Shaping an antibody interface on thioredoxin

The target is a thioredoxin from Eubacteriales: MIEEIKNSEEFENEIKSNAIVFADFYATWCMPCKMMSGIIDEIAKEHQEVKFIKIDVDQNTELAIKYNVMSIPTMIIFKNGNTSKTFIGVTDKSEIIAEF

The starting binder is an antibody Fv: VH: QVQLVQSGAEVRKPGASVTVSCKTSGYTFIFGADVWVRQAPGQGLEWMGVIFPGSGTSYFAQKFKGRVTLTRDTSTSTVFMELSSLRSDDTAIYYCARQVLGLPAAREGGERFFWGQGTLVTVSS VL: DIVMTQSPLSLPVTPGEAASISCRSSQSLDDEYGTDSLDWYLQKPGQSPQLLIYLNSKTFTGVPHRFSGSGSGTEFTLKISRVEAEDVGVYYCMQSSSTITFGQGTKVEIK

Structure prediction before any mutation:
């Protein structure tokens, strides 16, 4: 289960509290986001050392702006509270895992 | 304004291959998803596959795996669909369609697809 | 791939009457975002498909209010409360939960 982030405080708490965070910026109407969600679910089952969160950009406009999310889906890996890697668009599982 | 302009009609013999191009404009090329859909005469819509121009990653309907290749050229903002080992039942109108995913413009009407004009491919002996 | 089954495939209607089109999926379309990835399209003669309803029940901008969608899981319905002459064409449901598949289409025509 991938945790839905409801506001900026929850987001900041997650990236501070976990060594590795994978953040999925999405919208409910976004067809590629749904395809990516299936890939993310597979990864999450195999990598329980990573905290997986998701952010609806329509409900979290300020957060999307803060992290310069210019298109969806955009995934960002955080390591020890810092941006480590950004993926724009549907991305293969192996490319994501390589950046953990 | 978003536009998708496809290449012209094609005639091929069974066993040959065909490539249909789809030139896009009116938004940032890599911030989108491009689907390919065909419609045989008098029949319904059939999804063939999708390409994501940012990564170049493609996914295909099971029916078309092994016969369809999707590619893109970012310098010309163009997507290409190649269908190989053509059969007479591949005669159809082939459409490209795009969902715009760049923010914030995609948020306003991002739910829809923008459609190319369609390309008739006729396969006959 | 998820199979989408529409009924009826042909729907002759009298103007001013209601019409209803069913769409059944081979597996649940409920997604982890709490939405149903089911859209309804109309293809008028000689035109590309146009979006009517997205996410099962949300009406796309500019679509007349006589169109509504409902359902959940594997069973979905498009209703037209009062059919008008301009509503003729072929209606498709489309799922996009993991891949894309269309129903067979329902041809609506004036009788």
């Amino acid at each position: 289960m991938i945790e839905e982030i409801k506001n900026s405080e929850e987001f900041e708490n997650e990236i501070k509290s976990n060594a590795i965070v994978f953040a999925d910026f999405y919208a409910t109407w976004c067809m590629p986001c749904k395809m990516m969600s299936g890939i993310i679910d597979e990864i999450a089952k195999e990598h329980q050392e990573v905290k997986f969160i998701k952010i609806d950009v329509d409900q979290n406009t300020e957060l999307a702006i803060k992290y310069n999310v210019m298109s969806i889906p955009t995934m960002i890996i955080f390591k020890n509270g810092n941006t480590s890697k950004t993926f724009i668009g549907v991305t293969d599982k192996s490319e994501i895992i390589a950046e953990f | 304004q978003v536009q998708l302009v496809q290449s012209g009609a094609e005639v091929r013999k069974p066993g040959a291959s065909v490539t249909v191009s789809c030139k896009t404009s009116g938004y940032t090329f890599i911030f989108g998803a491009d689907v390919w859909v065909r419609q045989a005469p008098g029949q319904g819509l059939e999804w063939m596959g999708v390409i994501f121009p940012g990564s170049g990653t493609s996914y295909f309907a099971q029916k078309f795996k092994g016969r369809v290749t999707l590619t893109r050229d970012t310098s010309t903002s163009t997507v290409f669909m190649e269908l190989s080992s053509l059969r007479s039942d591949d005669t159809a109108i082939y459409y490209c369609a795009r969902q715009v995913l760049g923010l914030p413009a995609a948020r306003e009407g991002g739910e829809r697809f923008f459609w190319g004009q369609g390309t008739l491919v006729t396969v006959s002996s | 791939d998820i199979v989408m089954t529409q009924s009826p495939l042909s729907l002759p209607v009298t103007p001013g009457e209601a019409a209803s089109i069913s769409c059944r999926s081979s597996q649940s379309l409920d997604d982890e975002y709490g939405t149903d990835s089911l859209d309804w399209y109309l293809q008028k003669p000689g035109q590309s498909p146009q979006l009517l309803i997205y996410l099962n029940s949300k009406t796309f901008t500019g679509v007349p209010h006589r169109f509504s969608g409902s359902g959940s899981g594997t069973e979905f319905t498009l209703k037209i409360s009062r059919v008008e002459a301009e509503d003729v064409g072929v209606y498709y449901c489309m799922q996009s939960s993991s891949t894309i598949t269309f129903g067979q289409g329902t041809k609506v025509e004036i009788k």

The site surrounds the target's redox motif, Cys30 to Cys33. It includes Trp29, Met31, Pro32, Lys34 and Met35, along with Val57, the loop from Val69 to Ile72 and the stretch from Ile88 to Asp92. Binder residues are marked heavy or light, and unmarked residues belong to the target. Numbering is sequential along each chain, not by an antibody scheme.

All structures and binding outcomes here come from computation, and none is measured. Each trial is compared with the incumbent, the best design so far, which stays in place unless beaten.

What would you expect from light E32K + light Y33K? In CDR-L1, light Glu32 hydrogen-bonds to Ser37 and Lys54 but lies near the like-charged Asp41, while light Tyr33 rests against Tyr26 and Lys54. Expect stronger binding in the model, so this pair becomes the incumbent. Light Lys32 makes no lasting contact, and light Lys33 forms a salt bridge with Glu4 and a hydrogen bond to Tyr26. Relief from repulsion and the new charge pair may outweigh the loss of light Asp31's salt bridge to Lys34.

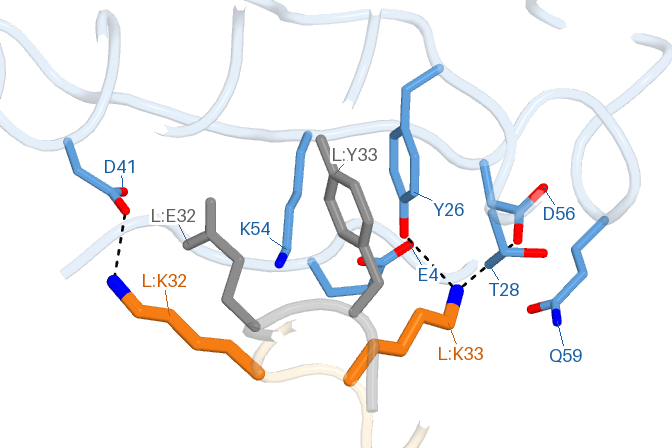
Light E32K + light Y33K near Glu4, Tyr26, Asp41 and Lys54, with old side chains gray, new ones orange and target residues blue. These views use one predicted model apiece and draw its polar contacts as dashes; the discussion ignores those that don't recur across predictions.

How would you characterise heavy T57A + heavy Y59E? In CDR-H2, heavy Thr57 grazes Val90 and Asp92, and heavy Tyr59 lies against Met35 and Val90. Predicted binding is about unchanged. The alanine only brushes Val90 and the glutamate finds no regular partner, suggesting that the tyrosine's packing contributes little.

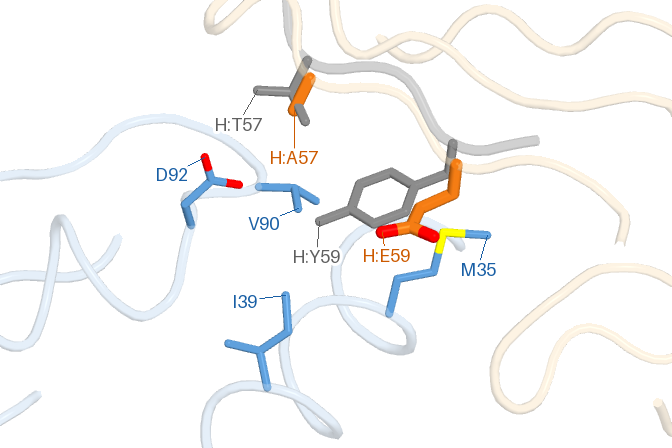
Heavy T57A + heavy Y59E beside Met35, Val90 and Asp92.

Does heavy L101W + heavy G102S gain or lose affinity? In CDR-H3, heavy Leu101 nestles against Cys30, Pro32 and Ile72 and pairs its backbone with Ile72, while heavy Gly102 skims Met70 and Ser71. It loses a great deal of predicted affinity. The tryptophan reaches Trp29 but gives up Cys30 and the backbone pairing, and the serine only brushes Met70. Neighbouring binder residues also let go of Met31, so added bulk may be unseating the loop.

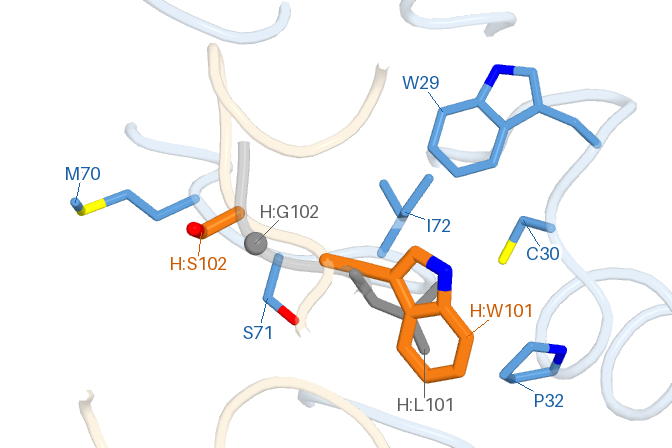
Heavy L101W + heavy G102S among Trp29, Cys30, Pro32, Met70 and Ile72.

Is binding increased, decreased or unchanged by heavy F52K + heavy L103Y? Heavy Phe52 covers Pro32, Met35 and Val90, and heavy Leu103 touches Val57 and Met70, with a backbone hydrogen bond to the latter. Predicted binding is sharply decreased. The variant has no reliable placement, so its contacts cannot be read. A charged lysine plausibly suits that hydrophobic patch poorly, though this trial cannot separate the replacements.

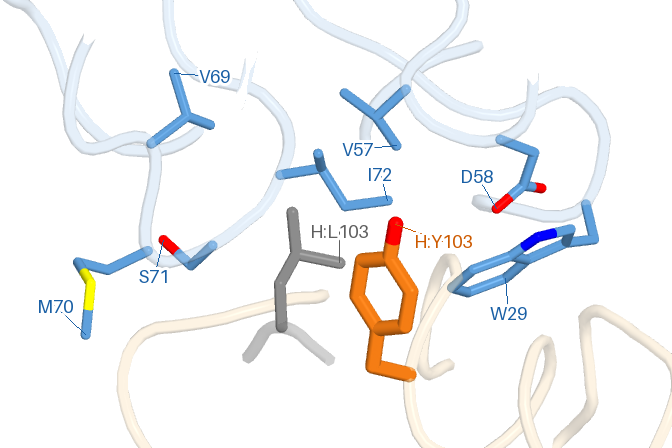
Heavy L103Y near Val57, Met70 and Ile72, with the variant laid onto the earlier design's pose.

Does heavy L103V + light K33R help, hurt or do neither? The leucine sits on Val57 and Met70, and the lysine engages Glu4 and Tyr26. The pair is roughly neutral in the prediction. Valine keeps the packing and backbone bond and adds Ser71. Arginine keeps the lysine's partners and adds a salt bridge to Asp56, but approaches the positive Lys54. These conservative replacements seem to do much the same jobs as before.

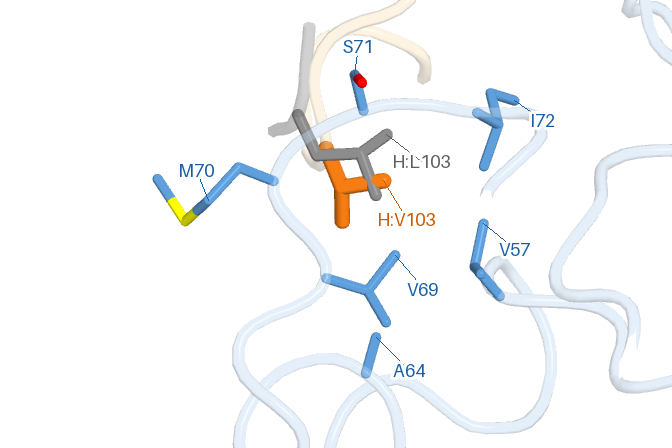
Heavy L103V beside Val57, Met70 and Ser71.

What should follow from heavy G102P + heavy L103I? The glycine lightly meets Met70 and Ser71, next to the leucine's packing on Val57 and backbone bond to Met70. Expect weaker modelled binding. Proline just brushes Met70, and isoleucine packs on Val57, Val69 and Met70 without the backbone bond. Heavy Gln99 also loses its hydrogen bonds to Trp29 and Met31. Proline restricts backbone shape and may be distorting the loop.

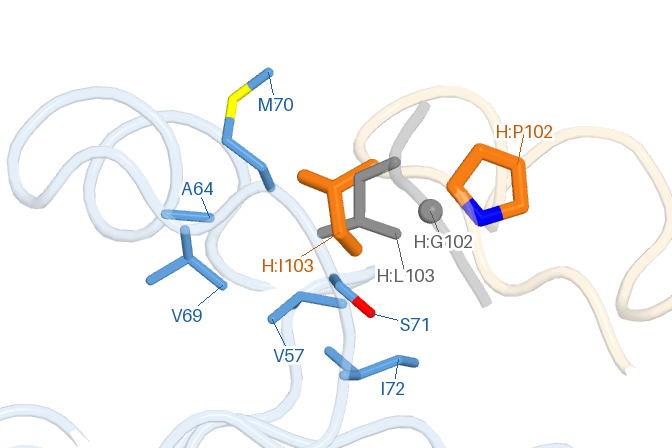
Heavy G102P + heavy L103I beside Val57, Val69, Met70 and Ser71.

How does binding respond to heavy L101N + light S98D? The leucine contacts Cys30, Pro32 and Ile72, while light Ser98 grazes Met35. Predicted binding is severely impaired. Asparagine retains Pro32, Ile72 and the backbone pairing but loses Cys30, and the aspartate has no consistent contact. A polar amide is probably a poor substitute on this nonpolar surface, even with the backbone in place.

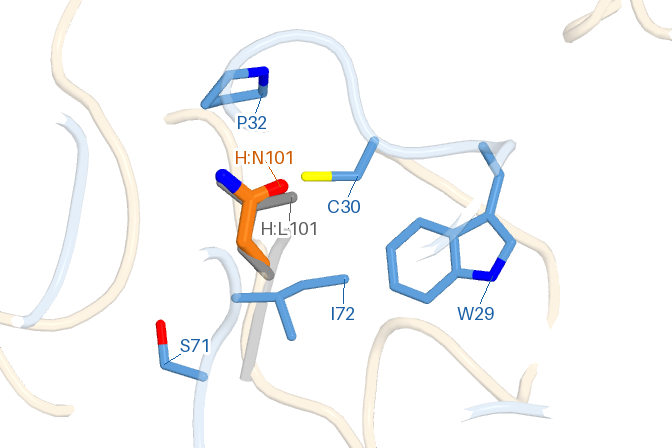
Heavy L101N near Cys30, Pro32 and Ile72.

Will affinity rise or fall with heavy L101E + heavy R107Y? The leucine again starts on Cys30, Pro32 and Ile72, and heavy Arg107 hydrogen-bonds to the backbone of Val57. Predicted affinity falls steeply. The binder shifts, with glutamate against Trp29 and Ile72 and tyrosine against Trp29. The backbone pairing with Ile72 disappears, as do the bonds from heavy Arg107 and heavy Gln99. Placing a charge among hydrophobic residues is one likely cost.

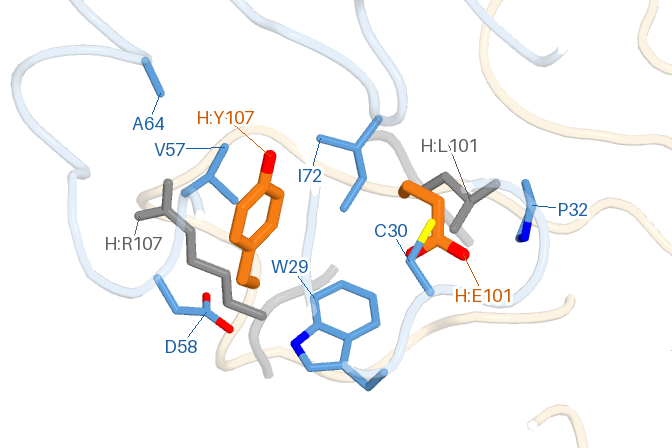
Heavy L101E + heavy R107Y around Trp29, Pro32, Val57 and Ile72.

How would you classify heavy F31Y + heavy Q99R? Heavy Phe31, in CDR-H1, leans on Met70 and Ser71, and heavy Gln99 hydrogen-bonds to the backbone of Trp29 and Met31. Computed binding is greatly decreased, and no trustworthy pose emerges. The longer, charged arginine may not fit where glutamine does, but the tyrosine's added hydroxyl could also be responsible.

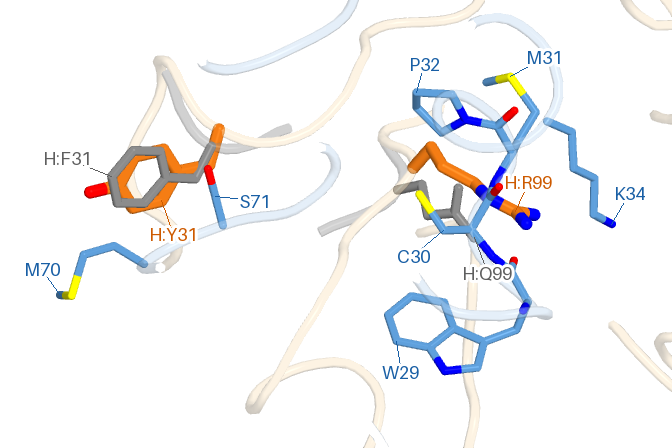
Heavy F31Y + heavy Q99R near Trp29, Met31, Met70 and Ser71, with the variant laid onto the earlier design's pose.

How would you rate heavy L101Y + light L55S? The heavy leucine fits against Cys30, Pro32 and Ile72, and light Leu55 rests on Thr28. The pair hurts predicted binding badly. Tyrosine preserves the leucine's contacts and adds Trp29, yet heavy Gln99 loses its hydrogen bonds and heavy Phe113 leaves Met31. The serine loses Thr28. Taken together, the variants at heavy 101 suggest a place that needs both modest size and nonpolar character, although each carries a second replacement.

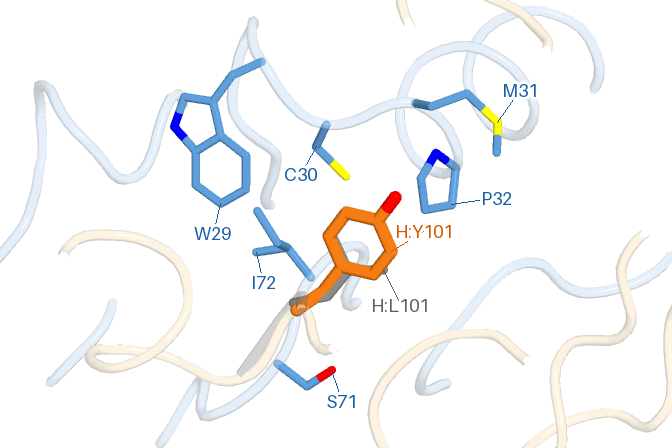
Heavy L101Y among Trp29, Cys30, Met31, Pro32 and Ile72.

What would you expect of heavy S58T + light S98I? Heavy Ser58 has no persistent target contact, and light Ser98 only skims Met35. Expect binding to weaken in the model. Threonine remains out of contact and isoleucine still just skims Met35, so the contacts do not explain the decline.

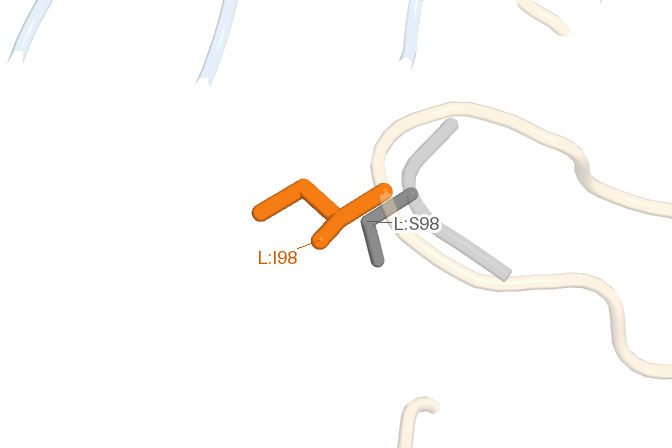
Light S98I, with no target residue close enough to be drawn.

What becomes of binding with heavy F31P + heavy G110I? The phenylalanine lies on Met70 and Ser71, and heavy Gly110 brushes Trp29. Predicted binding is heavily impaired, with no dependable pose to inspect. Proline removes an aromatic ring and isoleucine adds bulk where there was no side chain. Either could upset the shape of its loop.

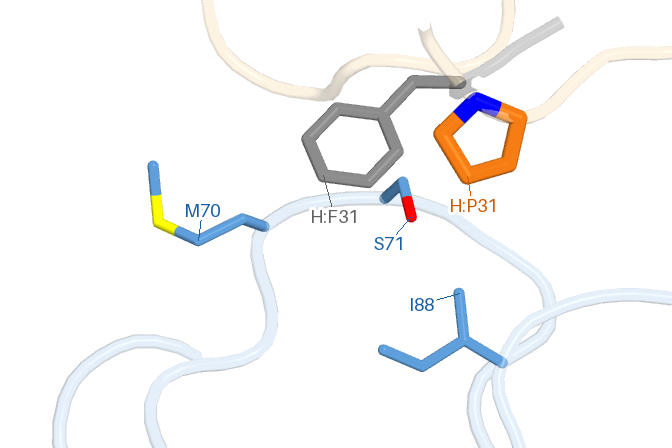
Heavy F31P beside Met70, Ser71 and Ile88.

Is affinity gained or lost with heavy A106F + heavy R107I? Heavy Ala106 sits against Trp29, and the arginine bonds to the backbone of Val57. Predicted affinity is lost. Phenylalanine leaves Trp29 and only grazes Met70, while isoleucine finds no stable partner. The added hydrophobic surface apparently buries too little to repay the missing contacts.

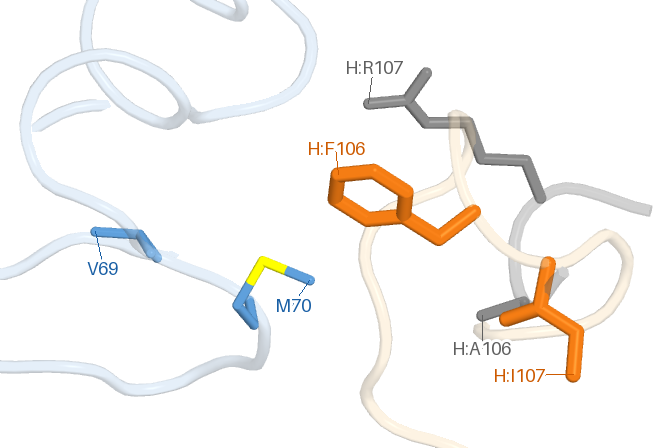
Heavy A106F + heavy R107I near Val69 and Met70, with the old binder laid onto the new pose.

Does heavy Y59N + light Y54F increase binding, decrease it or leave it alone? Heavy Tyr59 contacts Met35 and Val90, and light Tyr54, a framework residue, lies against Trp29. Computed binding is essentially unchanged. Asparagine drops out of contact, while phenylalanine stays on Trp29. The ring at heavy 59 again looks dispensable, as does the hydroxyl at light 54.

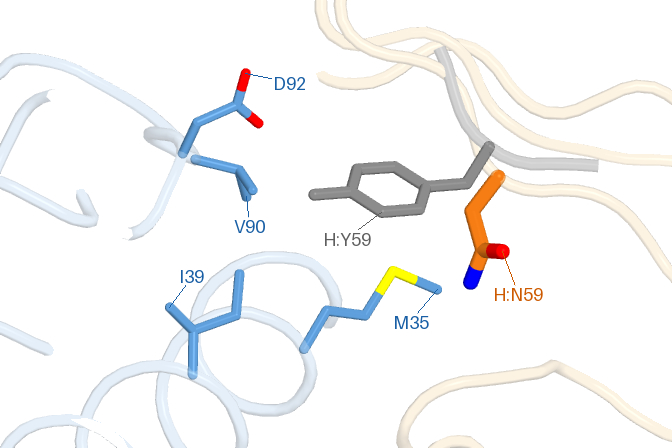
Heavy Y59N near Met35 and Val90.

Is heavy L103Y + light S37D helpful, harmful or neutral? The leucine touches Val57 and Met70, and light Ser37 both packs against and hydrogen-bonds to Lys34. It helps predicted binding and becomes the incumbent. Tyrosine keeps the backbone bond to Met70 and extends the packing to Ile72, while aspartate forms a salt bridge with Lys34. That charge pairing plausibly helps, though either replacement could contribute. Since tyrosine is accommodated here, heavy F52K becomes the likelier cause of the earlier steep decline.

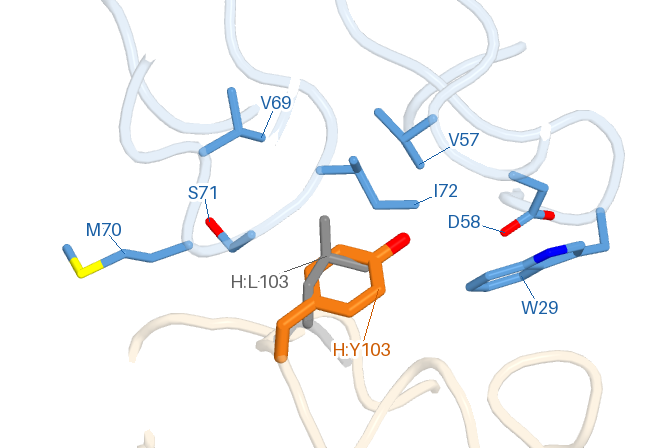
Heavy L103Y against Val57, Met70 and Ile72.

What would you anticipate from heavy T57I + heavy Y103L? The threonine lightly meets Val90 and Asp92, and the tyrosine rests on Val57, Met70 and Ile72. Expect stronger predicted binding, making this the incumbent. Isoleucine packs against Val90, Thr91 and Asp92, and nearby heavy Ser55 regains a hydrogen bond to the backbone of Val90. The restored leucine contacts Val57, Val69 and Met70 and keeps the backbone bond. Fuller packing at heavy 57 is a reasonable explanation, but it is not tested alone.

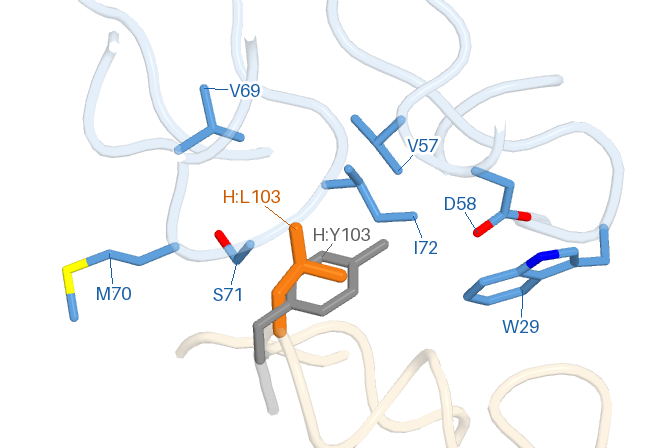
Heavy Y103L beside Val57, Val69, Met70 and Ile72.

This design is the best overall, predicted to bind far better than the start and with a confidently modelled interface. It carries light E32K + light Y33K + light S37D + heavy T57I, with heavy 103 back at leucine.

Its sequence is: VH: QVQLVQSGAEVRKPGASVTVSCKTSGYTFIFGADVWVRQAPGQGLEWMGVIFPGSGISYFAQKFKGRVTLTRDTSTSTVFMELSSLRSDDTAIYYCARQVLGLPAAREGGERFFWGQGTLVTVSS VL: DIVMTQSPLSLPVTPGEAASISCRSSQSLDDKKGTDDLDWYLQKPGQSPQLLIYLNSKTFTGVPHRFSGSGSGTEFTLKISRVEAEDVGVYYCMQSSSTITFGQGTKVEIK

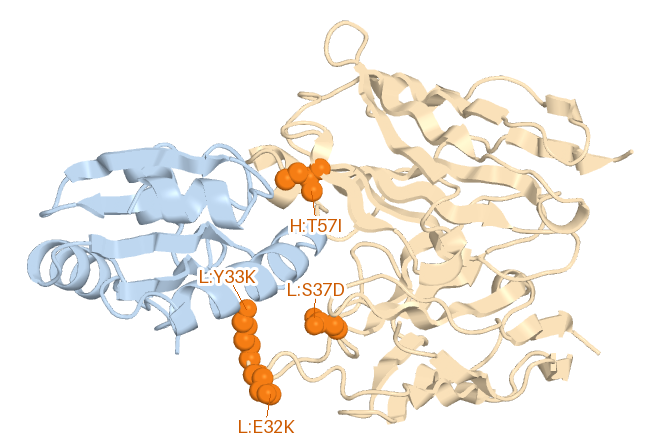
The whole final complex, with the target pale blue, the binder pale orange and side chains that differ from the start shown as orange spheres.

The predictions favor a binder centred on CDR-H3. Heavy Leu101 supplies a medium-sized nonpolar side chain for Cys30, Pro32 and Ile72, and heavy Gln99 supplies an amide for the backbone of Trp29 and Met31. Heavy 103 accepts leucine, valine or tyrosine in designs that keep its backbone bond to Met70. Around this core, the favored designs keep phenylalanine at heavy 31 over Met70 and at heavy 52 over Pro32, Met35 and Val90, with isoleucine at heavy 57 extending the packing.

On the light chain, the predictions favor an acid at position 37 facing Lys34, no acid at 32 near Asp41, and a basic residue at 33. In the final model, however, light Lys33 packs on Tyr26 near Lys54 without its earlier salt bridge to Glu4. Heavy 59 looks tolerant of change.

Because replacements come in pairs, the warnings are inferences too. The predictions disfavor aromatic, polar or charged residues at heavy 101, a charge at heavy 52, arginine at heavy 99, proline at heavy 31, and replacing the small residues at heavy 102, 106 and 110 or the arginine at heavy 107. Above all, they favor side chains that fit while leaving the hydrogen bonds to the target's backbone intact.